The target was a fatty acyl-CoA reductase from Bacteroidota, possibly a single domain of the protein. Its site spanned neighboring strands, their adjoining loops and one face of a helix, with hydrophobic side chains lying among charged ones. The binder was a nanobody of 120 residues. All structures and outcomes came from computational prediction, and none was measured.

Target sequence: MSKTIIITGSSSGIGFVLAEYFGKKGYKVYGLSRKYTESQYFISIPTDITDNSAIQNTIEEILKTETQIDILINNAGMGMVGSVEDSTKEDILKLFNLNLVGAVQMMSAVLPTMRKNQFGKIINISSIGSEMGLPFRGFYSASKSALDKVTEAIRYEVYPWNIEVCSLHLGDIKTNIAENRVRTKVSEPYKNIFEKVYSLMNAHVGEGTEPLEVAEYIDQLLSKNKWKAHYYFGKFGQKIGVPLKWLLPQGTYEKLMKKYNKLS

Starting nanobody: QVQLQESGGGLVQPGGSLRLSCAASGFTSDRRYKYWVRQAPEKGLEWVSTIFGSAKRKYYKDSVKGRFTVSRDNAKNTLYLQMNSLKPEDAAQYYCATYVRQGYRPQIYRGQGTQVTVSS

Predicted complex (target, then binder):
């Protein structure tokens, strides 16, 4: 029997590539996003993952045709760039509602059936940037770090039922389809510094890895029976920042990060 | 084989109403997801509404919520879209769509569409 995968954020970007990749590989793929997308490789179900009742209804309908949900890829999310000082409560809550609460609601919706079937795999798409505070991306980093901590916690809670959960920390991914980053207000004191950092961020995206490579990496993860809590995928220059964050004194790390972000 | 045919389109003044129908044949027993989608000239397909197999669970794009109502008649294998308080931006070719899964591969069915024109 083909395994059933649910992928959130499937209408564009990495999520669309993942959904088509696994559909081509013979998985029964359901793509959840707010937009309708047609594909011969996955079923698109318009679903707002910030709306818990919509999630519950969608999962119930899937389970009327599928005996189980084997895999959840929590890919839906949004980027956010702007100064910490100028970020509004509304923007911050919107970010956390999608990047954290939406992923948690999806896990809460699929875990009962995974537990019943004594099998499940959940990949929470995170960021290499979740491991550190990044200039003008502080709340984005915080939202993904929060998801990482929830990931660590839930692994302790679900291990008796052969359910594996991990965070997949992505570096910059080359997307020619759409820019998903939301730019919030940046007040005058920050304007010059922000433009410098923002320009660097955009250049890194253009030099990122291909979305298909992410799909292939996830395919390799799905073949494993036991998972670590965290996996890292991206260019070496981005990945090295994680062990440096772990091993270096904070002051030294900050000097390196200022240099990397052209702040010094 | 699943076949879908939309009807009920036409010309209507702003504020008017239309009822679209989508007749289905070859329908499988699964409780497929059924959609109304629309396409204005030189624009992509836009989702309008979803009705789940139970017919109790219905979802709408925000811009049509409260004005459009989707329903189904299982005995006639027909899906309906009641459109009230029509606006010029609602003018489009309207399609019903469904997925039918055979094995692991989904198959998309969408009819030829019916034109809705809203003009003053």

At the start, CDR3 lay across target Tyr30 and Ile43, CDR1 and CDR2 met the helix around target Glu61, and the framework touched target Tyr36. Each trial altered the working design, meaning the best design so far, and was compared with it. Residues belong to the nanobody unless marked as the target's, and numbering runs sequentially along each chain.

## Trial 1: CDR1 and position 101

Asp30→Ser + Arg32→Tyr + Arg101→Phe replaced two residues without steady contacts and one with several. Arg101 lay against target Lys28, Tyr30 and Ile43, hydrogen-bonded to the backbone of target Val29, and formed a salt bridge with target Glu66.

Predicted binding was weaker, and the changes were dropped. Phe101 kept the packing but neither polar bond, while Ser30 and Tyr32 found no steady partner. The loss could not be assigned to any one change.

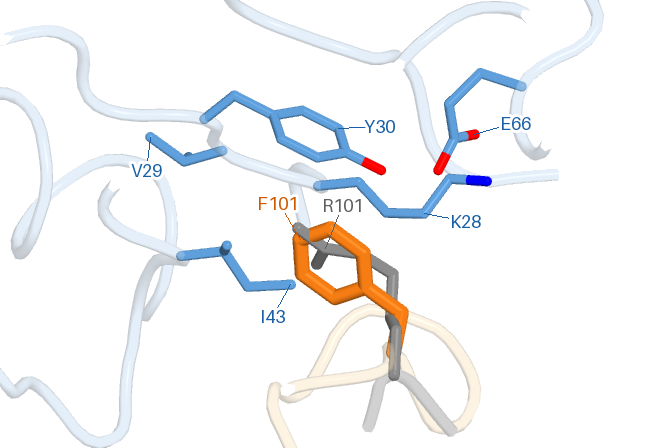
Arg101→Phe is shown with the old side chain in gray, the new in orange, and target residues including Val29, Tyr30 and Glu66 in blue. Dashes in these pictures mark polar contacts in a single prediction; a bond that most other predictions lack is treated as absent in the text.

## Trial 2: Two tyrosines and an arginine

Next came Tyr33→Leu + Tyr99→Val + Arg101→Phe. Tyr33 touched target Tyr30, Ile43, Ile45 and Glu61, Tyr99 touched target Tyr36, Thr37 and Ile43, and Arg101 sat as before.

The modelled interaction got stronger, and this became the working design. Leu33 rested on target Ile45 and Glu61, Val99 on target Ile43, and Phe101 on target Lys28, Val29, Tyr30 and Ile43. Since Phe101 had also appeared in trial 1, its value may have depended on smaller hydrophobic neighbors sharing the strand surface.

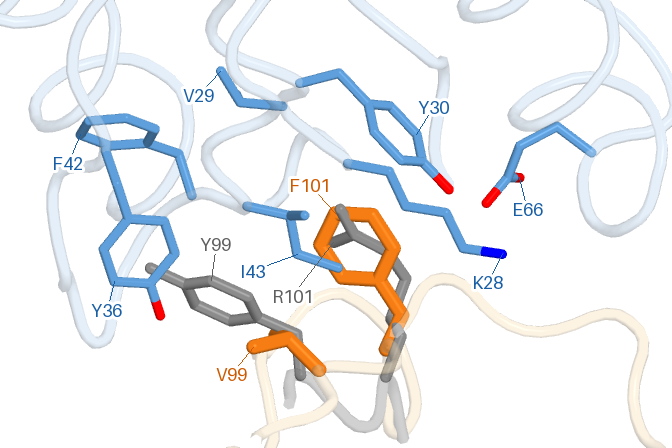
Arg101→Phe and Tyr99→Val appear beside target Tyr30, Tyr36 and Ile43.

## Trial 3: A glycine and a proline

In Gly53→Ser + Pro106→Arg, the CDR2 glycine had bonded to target Glu61 through its backbone, and the CDR3 proline had nestled against target Gln40, Tyr41, Phe42 and Ile43.

Predicted binding was about the same, so the working design stood. Ser53 added hydrogen bonds to target Glu61 and Lys64. Arg106 paired with target Glu38 and bonded to the surrounding loop, but lost target Tyr41. Either both changes mattered little or their effects cancelled.

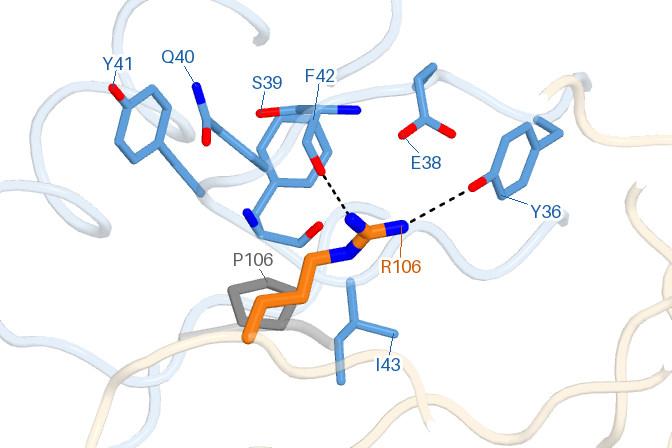
Pro106→Arg is drawn with target Tyr36, Glu38, Ser39 and Phe42.

## Trial 4: Three basic side chains

The changes were Ser54→Arg + Arg105→Lys + Pro106→Arg. Ser54 in CDR2 had no steady partner, while Arg105 leaned on target Tyr41, in the loop that Pro106 touched.

The result was a far poorer predicted binder and was discarded. It could not be placed reliably on the target, leaving no contacts to interpret. Arg106 had been tolerated in trial 3, so the other changes or the combination may have been responsible.

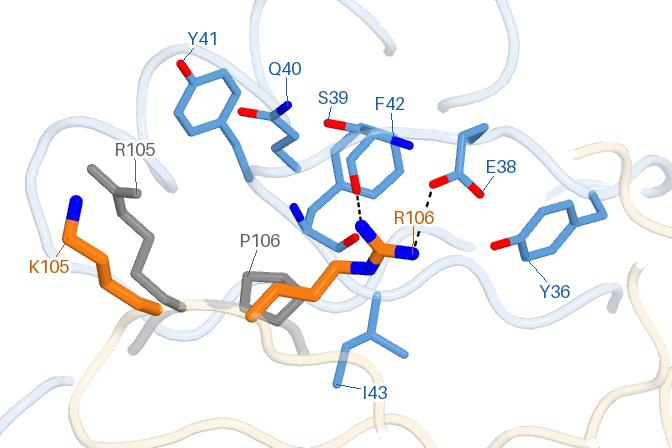
Pro106→Arg and Arg105→Lys are shown near target Glu38, Tyr41 and Ile43.

## Trial 5: Positions 33 and 101

Leu33→Ser + Phe101→Arg altered the leucine on target Ile45 and Glu61 and the ring lying across target Tyr30 and Ile43.

The modelled interaction got weaker, and neither change was kept. Arg101 regained its bonds to target Val29 and Glu66, and Ser33 bonded to target Glu61 but left target Ile45. The added polar bonds apparently did not make up for reduced hydrophobic cover of the strands.

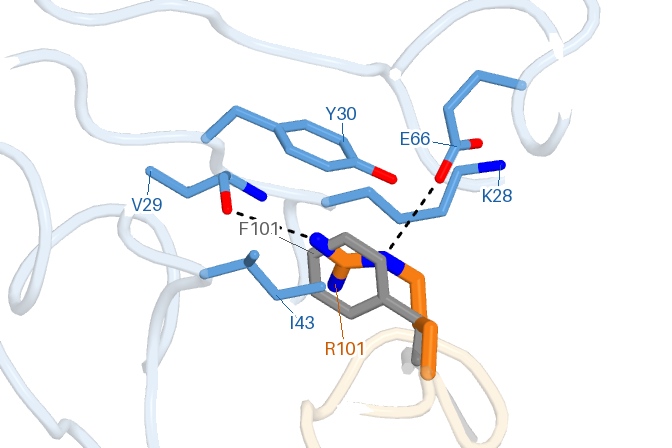
Phe101→Arg appears with target Val29, Tyr30, Ile43 and Glu66.

## Trial 6: A hydroxyl at position 101

Phe101→Tyr added a hydroxyl to the ring resting on target Lys28, Val29, Tyr30 and Ile43.

Predicted binding was weaker, so phenylalanine stayed. Tyr101 kept those contacts and bonded to the backbone of target Val29, but Leu33 lost target Ile45 and Ile108 lost target Glu38. Accommodating the hydroxyl may have shifted the nanobody at the expense of packing elsewhere.

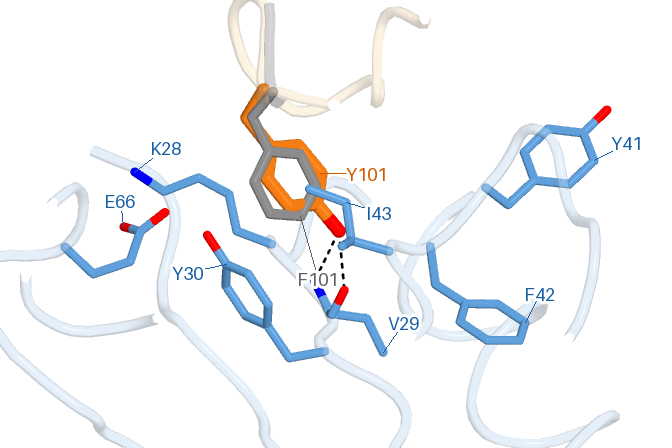
Phe101→Tyr is drawn among target Lys28, Val29, Tyr30 and Ile43.

## Trial 7: The ring at position 52

Phe52→His exchanged the CDR2 ring that touched target Ile45, Thr58 and Glu61, where strand met helix.

The modelled interaction got far weaker, with no dependable bound arrangement, and the change was rejected. Histidine is smaller and more polar than phenylalanine, and probably suited this partly hydrophobic junction less well.

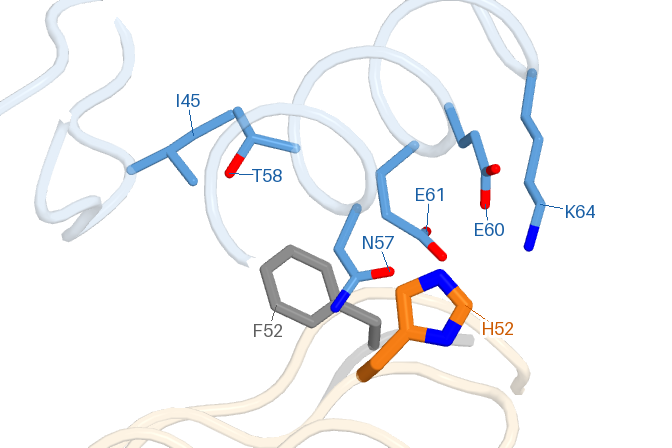
Phe52→His is shown beside target Ile45, Thr58 and Glu61.

## Trial 8: Methionine at position 106

Pro106→Met changed only the proline lying along target Gln40 to Ile43.

Predicted binding was much weaker, and proline was retained. The variant's position on the target was uncertain. Proline is compact and restricts the backbone, so a long, flexible replacement without arginine's compensating polar bonds may have unsettled CDR3.

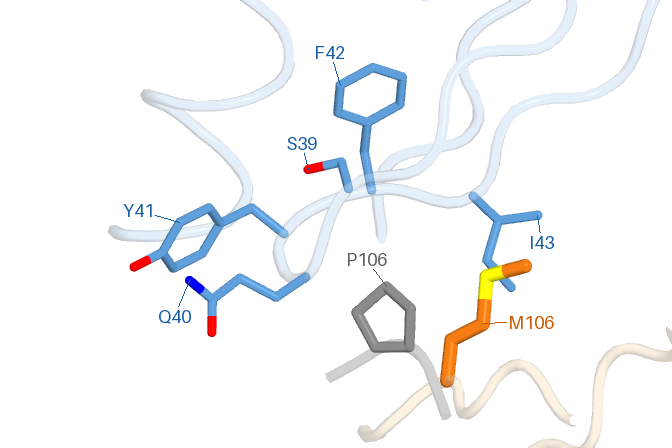
Pro106→Met appears near target Ser39 to Ile43, with the variant superimposed on the earlier design's pose.

## Trial 9: Positions 32 and 53

Arg32→Tyr + Gly53→Ser involved an arginine that only grazed target Glu61 and Thr65, and the glycine whose backbone bonded to target Glu61.

This was a better predicted binder and became the working design. Tyr32 settled against target Thr65, Ser53 added hydrogen bonds to target Glu61 and Lys64, and Arg31 reached the backbone of target Lys64. Together the changes plausibly improved the fit to the end of the helix, though neither was tested alone.

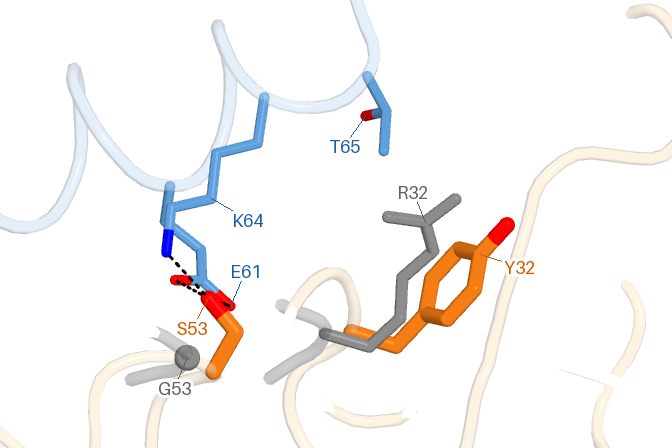
Gly53→Ser and Arg32→Tyr are drawn with target Glu61, Lys64 and Thr65.

## Trial 10: Larger side chains in CDR1 and CDR2

Before Asp30→Met + Ser53→Met + Tyr59→Trp, Asp30 brushed target Lys64, Ser53 bonded to target Glu61 and Lys64, and Tyr59 lay on target Pro46.

The modelled interaction got much weaker, and the set was dropped. Met30 made no steady contact, Met53 touched target Lys64 without serine's side-chain bonds, and Trp59 met target Ala54 instead. Arg31 and Leu33 also lost hydrogen bonds to the helix, suggesting that the extra bulk disturbed the fit there.

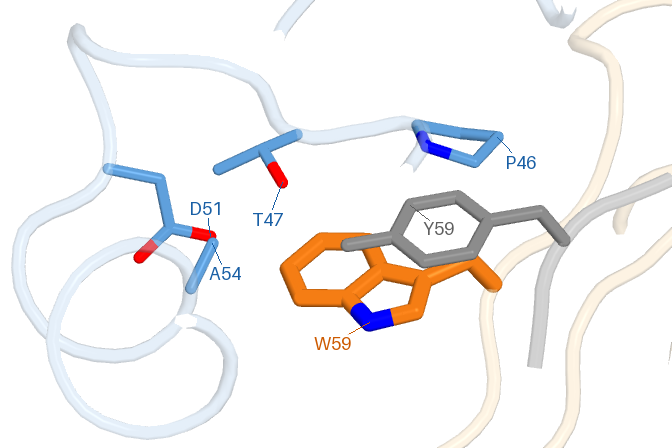
Tyr59→Trp is shown with target Pro46, Thr47, Asp51 and Ala54.

## Trial 11: Positions 54, 100 and 106

Ser54→Ala + Val100→Gln + Pro106→Lys replaced the proline on the target loop and two marginal residues. Ser54 skimmed target Glu61 and Lys64, and Val100 skimmed target Ile43.

Predicted binding was far weaker, leaving the working design unchanged. Ala54 had no steady partner and Gln100 remained marginal. Lys106 bonded to the backbone of target Ser39 and Phe42 but lost target Gln40 and Tyr41, while Leu33 lost target Glu61. Removing proline was a plausible cause, though not isolated here.

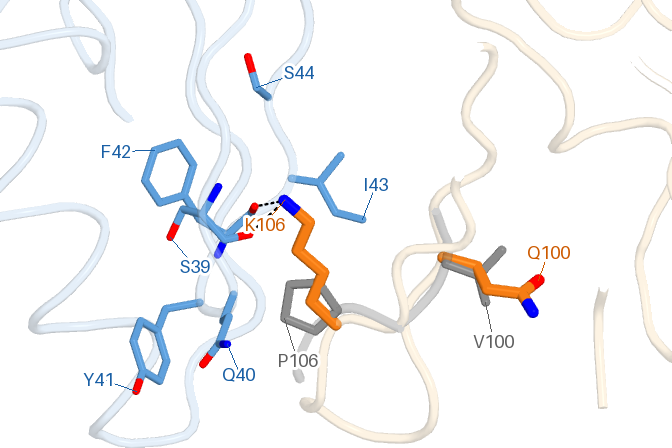
Pro106→Lys and Val100→Gln appear alongside target Ser39 to Ser44.

## Trial 12: Two arginines and a tyrosine

The next set was Arg57→Val + Tyr59→Phe + Arg105→Ala. Arg57 in CDR2 formed a salt bridge with target Asp51 and contacted target Ser53, Ala54 and Asn57. Tyr59 touched target Pro46, and Arg105 touched target Tyr41.

The modelled interaction was essentially unchanged, and the set was not adopted. Val57 kept only target Asn57, Phe59 made glancing contacts, and Ala105 had no steady partner. The lost interactions probably contributed little, as is common for exposed polar contacts that compete with water.

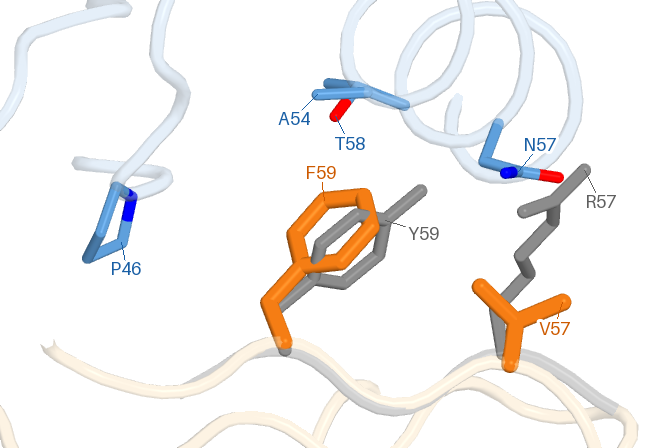
Arg57→Val and Tyr59→Phe are shown near target Pro46, Ala54 and Asn57, with the old binder superimposed on the new pose.

## Trial 13: Leucine at position 106

Pro106→Leu put a branched hydrophobic residue in place of the ring against target Gln40 to Ile43.

The variant was a much poorer predicted binder, had no reliable placement, and was set aside. As with methionine, hydrophobicity alone seemed unable to substitute for proline's shape.

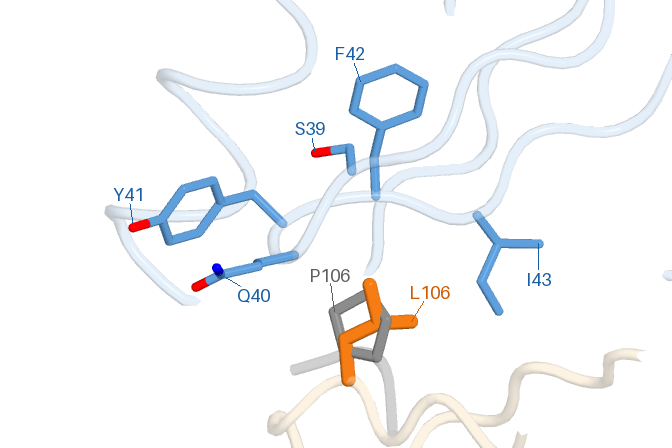
Pro106→Leu is drawn beside target Gln40, Tyr41, Phe42 and Ile43.

## Trial 14: Lysine at position 31

Arg31→Lys kept the positive charge of a CDR1 residue that had hydrogen-bonded to the backbone of target Lys64.

Predicted binding was stronger, and the change entered the working design. Lys31 lost that bond and only brushed target Glu61, Lys64 and Thr65, so the contacts did not explain the gain.

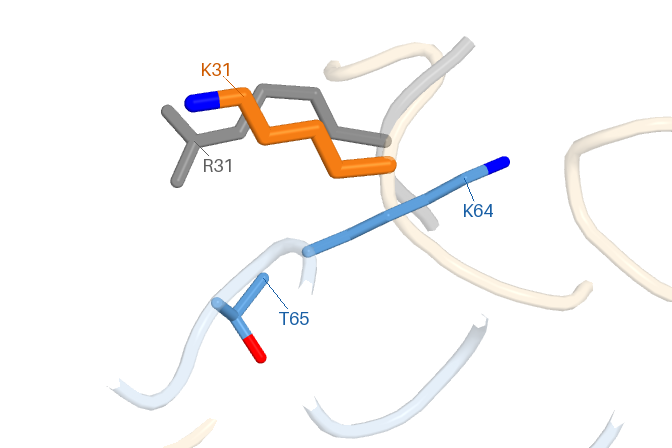
Arg31→Lys appears with target Lys64 and Thr65.

## Trial 15: Positions 53, 101 and 106

Ser53→Glu + Phe101→Glu + Pro106→Trp replaced the serine bonded to target Glu61 and Lys64, the ring on target Tyr30 and Ile43, and the proline on the target loop.

The modelled interaction got far weaker, and the changes were rejected. No trustworthy complex emerged. Repulsion from target Glu61 and Glu66, lost hydrophobic packing and tryptophan's bulk could each have contributed.

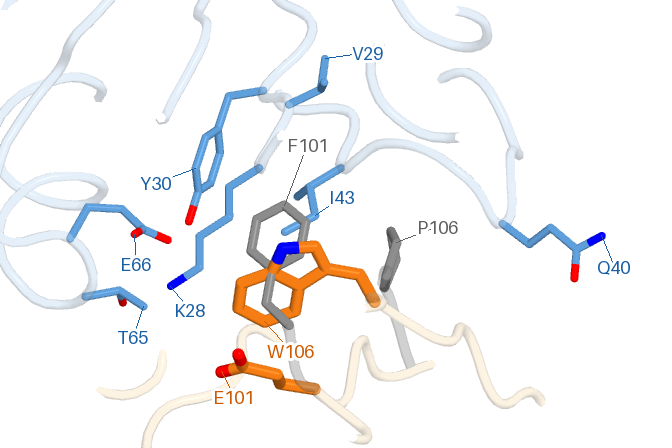
Pro106→Trp and Phe101→Glu are shown with target Tyr30, Gln40, Ile43 and Glu66.

## The resulting design

The best design was the one from trial 14, a far better predicted binder than the start. It carried Arg31→Lys + Arg32→Tyr + Tyr33→Leu + Gly53→Ser + Tyr99→Val + Arg101→Phe.

Final nanobody: QVQLQESGGGLVQPGGSLRLSCAASGFTSDKYLKYWVRQAPEKGLEWVSTIFSSAKRKYYKDSVKGRFTVSRDNAKNTLYLQMNSLKPEDAAQYYCATVVFQGYRPQIYRGQGTQVTVSS

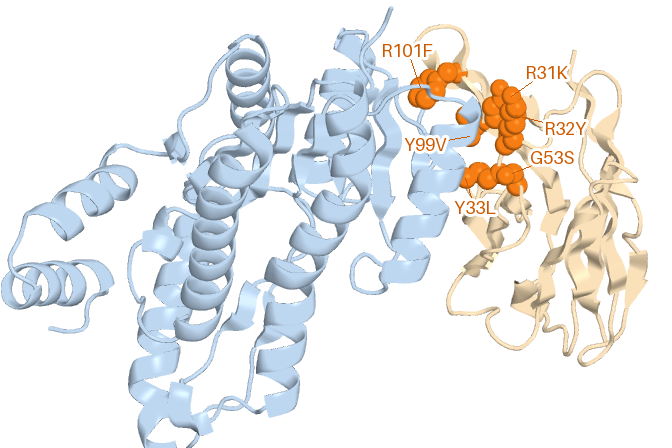
The whole final complex is shown with the target in pale blue, the binder in pale orange, and side chains that differ from the start as orange spheres.

## What the predictions favored

On the strands, around target Tyr30, Ile43 and Ile45, the predictions favored hydrophobic cover from Leu33, Val99 and Phe101 as a group, with Phe52 at the junction with the helix. At the helix end they favored a small hydrogen-bonding Ser53 together with Tyr32, and lysine over arginine at position 31. Against target Gln40 to Ile43 they favored the compact, rigid Pro106, whose only tolerated replacement was arginine accompanied by Ser53.

Positions 57, 59 and 105 accepted smaller side chains together. The contacts of Tyr35 and Trp47 with target Tyr36, and of Arg110 with target Glu38, were present in the final model but never tested.

The predictions argued against more polar rings at positions 52 and 101, larger hydrophobic residues at 106, and combined extra bulk at 30, 53 and 59. Overall, they favored preserving close hydrophobic packing and adding hydrogen bonds only where that packing stayed intact.